# A helical minibinder on the loops of a Dietzia copper-binding protein

The starting design was a 75-residue minibinder that laid its second and third helices against the loops of a copper-binding protein from Dietzia.

Target sequence: MRPVTRRGRAGTSPNPVLASVAAVALLVTGCGSPPEPARVTVRNVAFDPRELHVVAGDEVAWFFDDGGTYHDVVVEGLDGNAGFRAEGEHRMVFPEPGIYRVTCSIHPQMVGSVVVRPPA

Starting design: QSPQEAEAELKRVYAGASPELQEPIARMMRHLRALMRQGVDSQQQRQRMRNLVRDIMLFLPAIRRKMRERAAAAQ

The binder's Met28, His31, Leu52 and Asp55 gathered around target Tyr70, while its Pro24, Arg27 and Phe59 met target Phe84. Along helix 3, Leu58 rested on target Ile106, Ala62 lay against target Ser105, and Lys66 reached target Asp72 and Ser105. All structures and outcomes described here were computed, by predicting each complex and assessing its interface, and none was measured.

## The contacts around target Phe84, Tyr70 and Asp72

Pro24Met + Phe59Leu ranked far worse than the starting design. Pro24 on helix 2 had touched target Gly83 and Phe84, and Phe59 on helix 3 had also leaned on Phe84. The variant could not be placed reliably on the target. A longer side chain at 24 or the loss of the ring at 59 may have spoiled the fit, but their effects could not be separated.

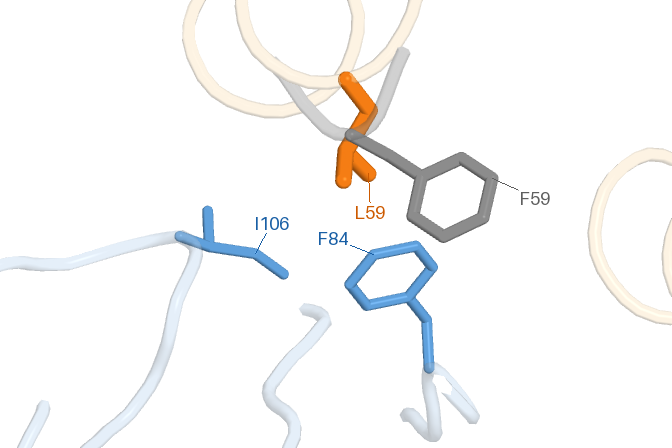
Phe59Leu beside target Phe84 and Ile106, with the old side chain in gray, the new one in orange and target residues in blue. In every panel, a dashed line is a polar contact in that particular model; the text goes by what most predictions agree on, which may be fewer bonds.

Arg27Met + Leu52Trp had a strongly negative predicted effect. Arg27 on helix 2 had hydrogen-bonded to the backbone of target Phe84, despite lying against the like-charged target Arg85, and Leu52 on helix 3 had contacted target Tyr70. No dependable binding mode emerged for the variant. Methionine cannot make arginine's hydrogen bond and tryptophan needs more room than leucine, so either mutation could have been responsible.

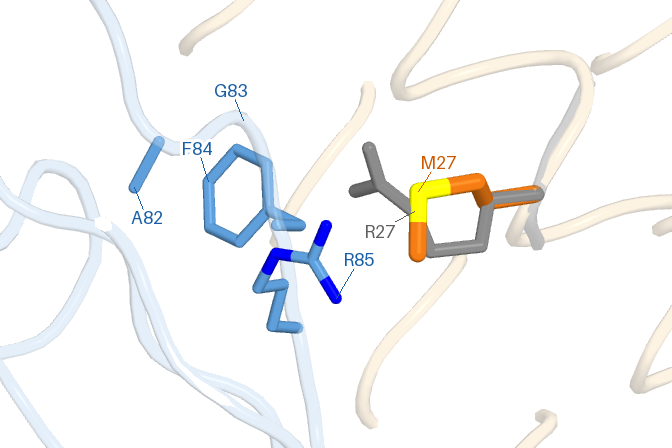
Arg27Met, with the variant laid onto the earlier design's pose, near target Ala82, Gly83, Phe84 and Arg85.

With Lys66Asn, predicted affinity fell sharply. The lysine had formed a salt bridge with target Asp72 and a hydrogen bond with target Ser105, and without it the binder's placement became uncertain. The starting arrangement probably relied on these links, which a short, neutral asparagine would struggle to replace.

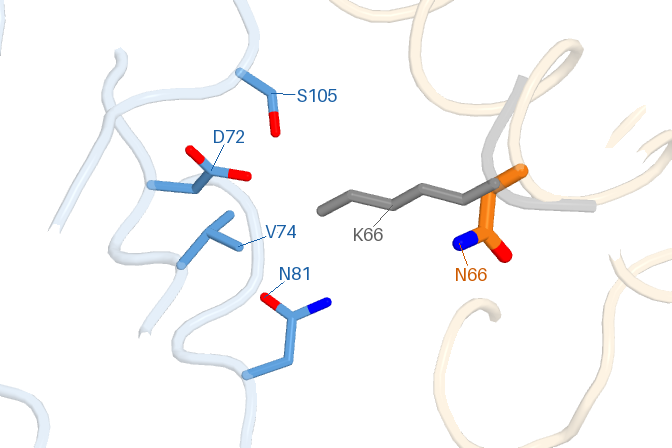
Lys66Asn, with the variant laid onto the earlier design's pose, near target Asp72, Val74, Asn81 and Ser105.

## The binding face of helix 3

Asp55Glu ranked better than the starting design and became the best design so far. Aspartate had lain against target Tyr70 and hydrogen-bonded to its backbone. Glutamate, with the same charge and one more methylene group, bonded to target His107 instead.

The binder also shifted. Its Leu21 met target Phe84, Pro24 traded target Gly83 for Tyr70, and Arg27 moved its hydrogen bond from the Phe84 backbone to Tyr70, away from the positive charge of target Arg85. The benefit may have come from this new seating as well as from the longer reach.

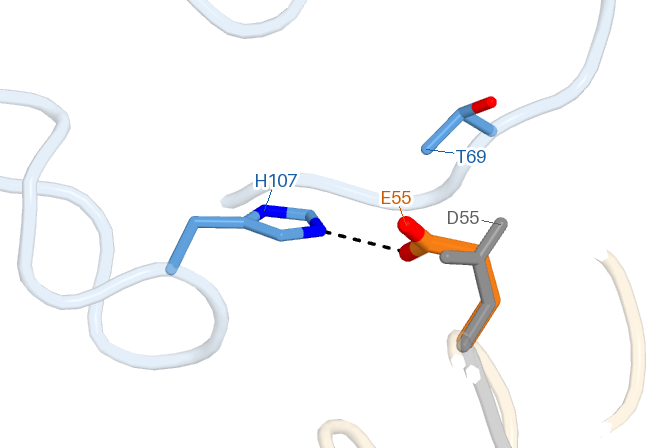
Asp55Glu, with the old binder laid onto the new pose, beside target Thr69 and His107.

Lys66Ser, made with Glu55 in place, left the ranking about the same and was not kept. In the shifted arrangement, Lys66 lay against target Phe84 without its earlier salt bridge, and serine touched Phe84 too. This plausibly explains the contrast with asparagine: the lysine now had less to lose.

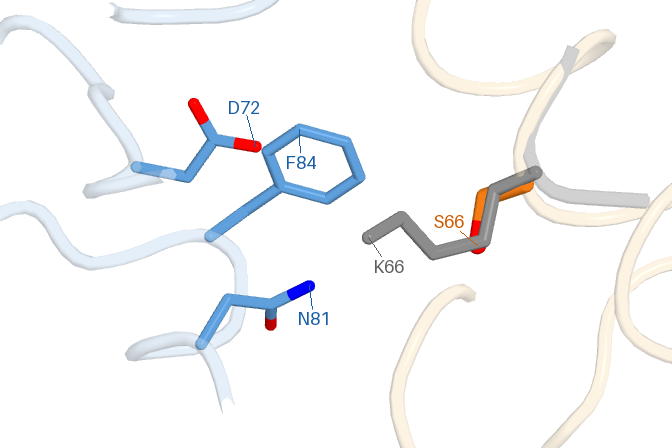
Lys66Ser with target Asp72, Asn81 and Phe84.

Phe59His was strongly disfavored by the calculation. Phe59 had been nestled among target Tyr70, Phe84 and Ile106, whereas the histidine variant had no well-defined position on the target. A smaller, more polar ring probably suited these hydrophobic surroundings poorly, since burying its nitrogens is costly without hydrogen-bond partners.

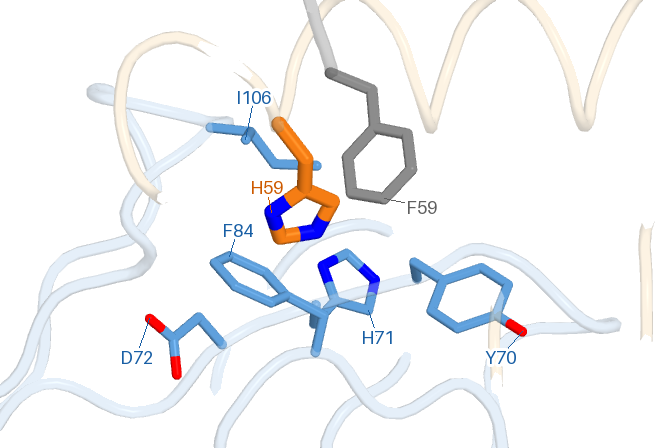
Phe59His among target Tyr70, His71, Asp72, Phe84 and Ile106.

Ala62Ser was expected to reduce affinity greatly. The alanine methyl group had fitted against target Phe84 and Ile106, and with serine the complex could not be modelled with confidence. The mutation added only a hydroxyl group, which suggests that this site had little tolerance for polarity or extra bulk.

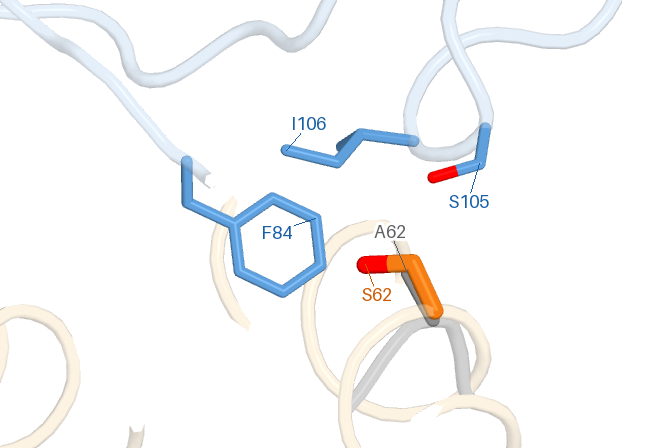
Ala62Ser, with the variant laid onto the earlier design's pose, beside target Phe84, Ser105 and Ile106.

Leu58Trp + Phe59Met ranked far worse, leaving the Asp55Glu variant as the best design so far. Leu58 had only grazed target Ile106 and His107, while Phe59 had spanned target Tyr70, Phe84 and Ile106. The new contacts could not be established. Tryptophan may have crowded the edge of the site, or flexible methionine may have been a poor substitute for a flat ring.

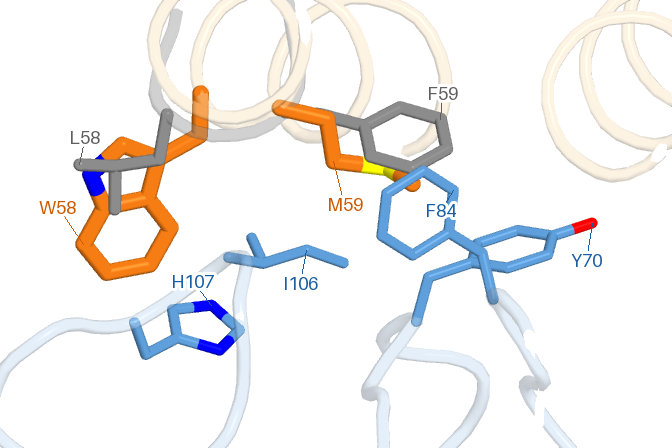
Leu58Trp + Phe59Met with target Tyr70, Phe84, Ile106 and His107.

## The flanks near target Tyr70 and Ser105

Predicted affinity rose with His31Gln on helix 2, and the mutation was carried forward. His31 had touched target Tyr70 at the start, but in the shifted arrangement neither histidine nor glutamine held a lasting contact with the target. Elsewhere, binder Met28 lost its contact with Tyr70. The contacts did not explain the gain.

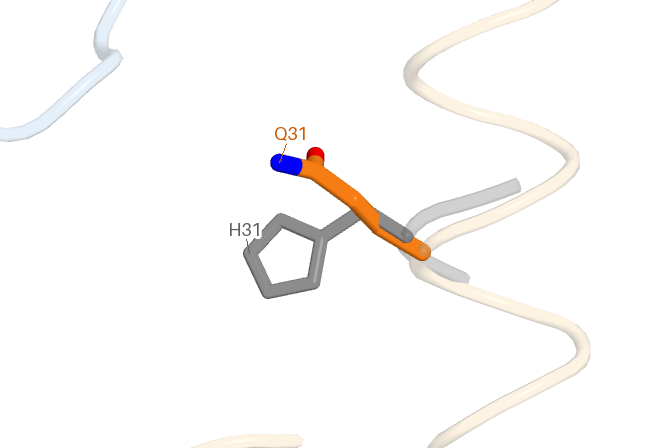
His31Gln, with no target residue close enough to be drawn.

Arg65Asn on helix 3 had an essentially neutral predicted effect, and arginine was retained. Its hydrogen bond to the backbone of target Ser105 disappeared, and asparagine found no regular partner. The bond apparently contributed little, as often happens where water competes for the same groups.

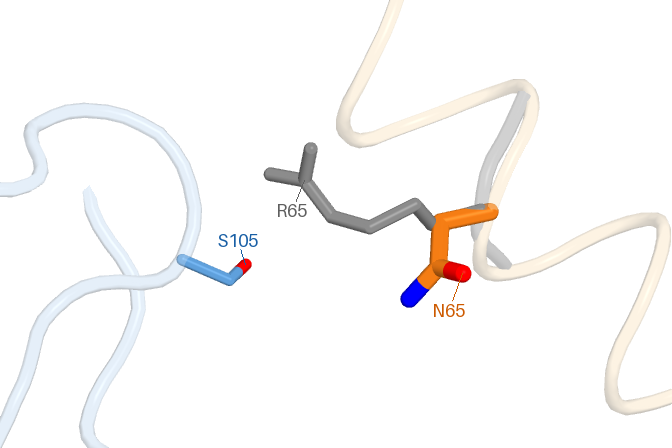
Arg65Asn beside target Ser105.

Met28Tyr + Ile63Val was favored by the calculation, and both mutations joined Glu55 and Gln31 in the best design so far. Where Met28 had been disengaged, tyrosine lay against target Tyr70 and hydrogen-bonded to its backbone. On helix 3, Val63 settled against target Phe84, which isoleucine had only brushed, and Glu55 gained contact with target Thr69. A ring bearing a hydroxyl may have suited the Tyr70 loop, and the smaller valine may have fitted Phe84 more neatly, but neither mutation was tested alone.

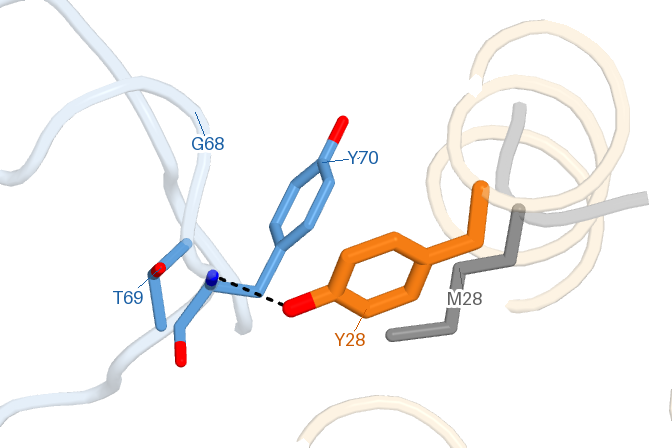
Met28Tyr with target Gly68, Thr69 and Tyr70.

Gln31Leu left predicted affinity about level and was not adopted. Glutamine's faint contact with target Gly68 gave way to no consistent contact for leucine, while binder Lys66 gained a salt bridge with target Asp72. Position 31 seemed peripheral enough to accept either an amide or an aliphatic side chain.

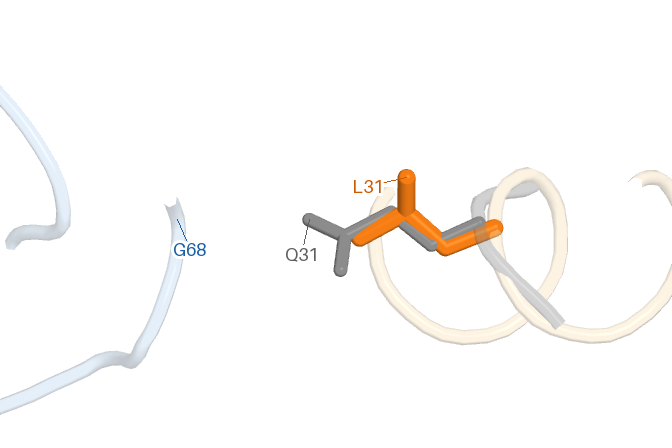
Gln31Leu near target Gly68.

## Along helix 2 and across to Lys66

For Pro24Val + Lys66Ala, the predicted effect was large and negative. Valine kept proline's contact with target Tyr70, but alanine scarcely reached target Phe84, on which lysine had rested. Although binder Ala62 gained contact with target Ser105, the hold on the target's Tyr70 loop loosened: Tyr28 lost its bond to the backbone, Glu55 left Thr69, and Phe59 left Tyr70. The earlier tolerance of serine at 66 cast some suspicion on Val24, but alanine and a different background made that comparison inconclusive.

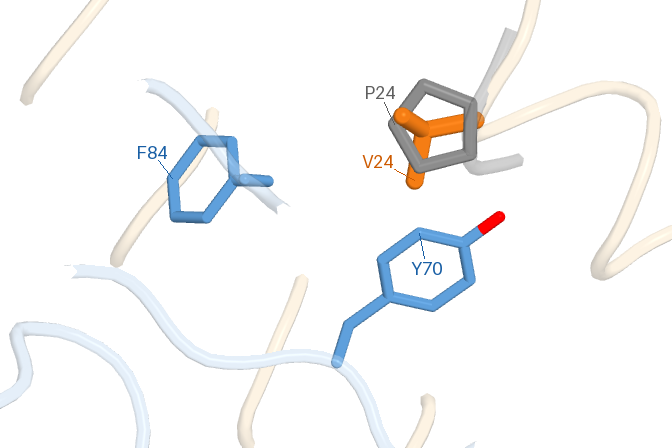
Pro24Val with target Tyr70 and Phe84.

Arg27Asp was expected to enhance affinity and entered the best design so far. By this stage, arginine lay against target Tyr70 and formed a salt bridge with target Glu87. Aspartate gave up that bridge, stayed against Tyr70 and added a hydrogen bond to it. Binder Gln31 also settled against target Gly68 and bonded to its backbone, while Lys66 regained its salt bridge with target Asp72. A carboxylate is a good acceptor for a tyrosine hydroxyl, and the gains together appear to have outweighed the lost charge pair.

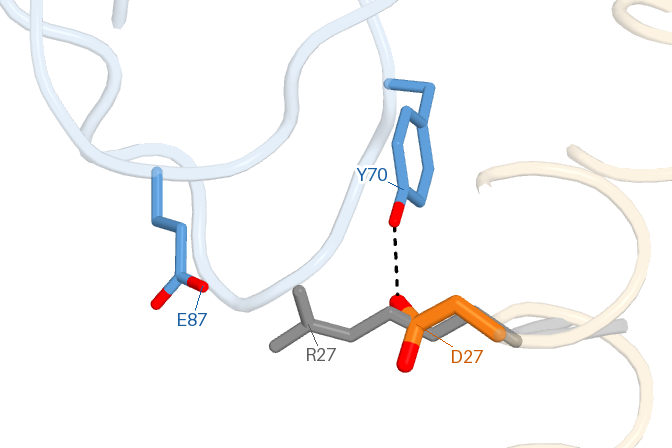
Arg27Asp with target Tyr70 and Glu87.

Leu21Met ranked about the same as the Asp27 design, so leucine stayed. Methionine did not maintain leucine's contact with target Phe84, but binder Phe59 gained contact with target Ile106. These changes may have offset each other, or the contact at 21 may have mattered little.

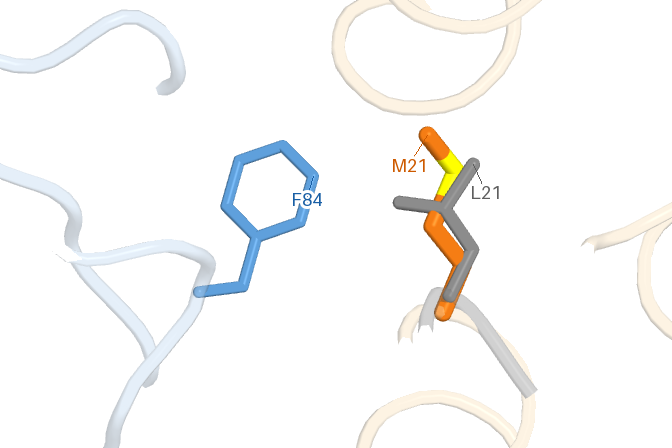
Leu21Met near target Phe84.

Met36Gln made no appreciable difference to predicted affinity and was set aside. Neither side chain at this helix 2 position engaged the target persistently, which probably explains why the change in polarity had so little effect.

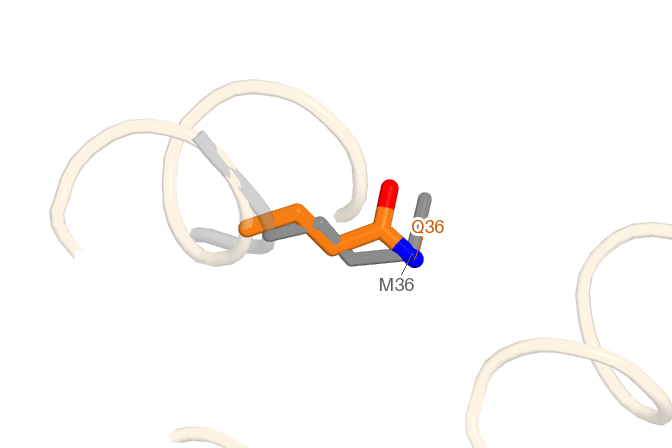
Met36Gln, with no target residue near enough to be shown.

## The interface as a whole

The best design overall carried Arg27Asp + Met28Tyr + His31Gln + Asp55Glu + Ile63Val. It ranked far better than the starting design, and its interface was predicted with confidence.

Final design: QSPQEAEAELKRVYAGASPELQEPIADYMRQLRALMRQGVDSQQQRQRMRNLVREIMLFLPAVRRKMRERAAAAQ

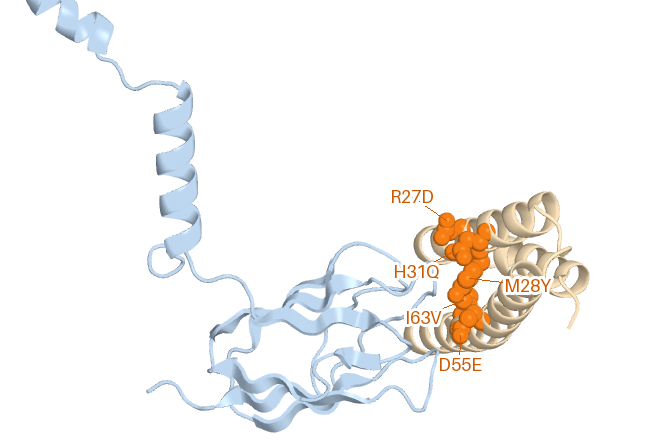
The whole final complex, with the target in pale blue, the binder in pale orange and the side chains that differ from the start as orange spheres.

The predictions favored a binder that covered target Tyr70, Phe84 and Ile106 with closely fitting nonpolar side chains. Phenylalanine at binder position 59 and a small alanine at 62 had the clearest support, with Pro24, Val63 and the more replaceable Leu21 completing the patch. Around it, the calculation preferred polar groups of suitable reach: glutamate at 55 for target His107, aspartate at 27 for target Tyr70 and, in combination with Val63, tyrosine at 28 for the Tyr70 backbone. Glutamine was preferred to histidine at 31, although leucine did about as well when tried.

The changes to avoid, by these predictions, were polar substitutions at 59 or 62. Every variant that replaced Phe59 or Pro24, or put tryptophan at 52 or 58, also ranked far worse, though most carried a second mutation. Binder positions 21, 36 and 65 tolerated the changes tried. Lysine was the safest choice at 66, where its value appeared to depend on how the binder sat and whether it reached target Asp72.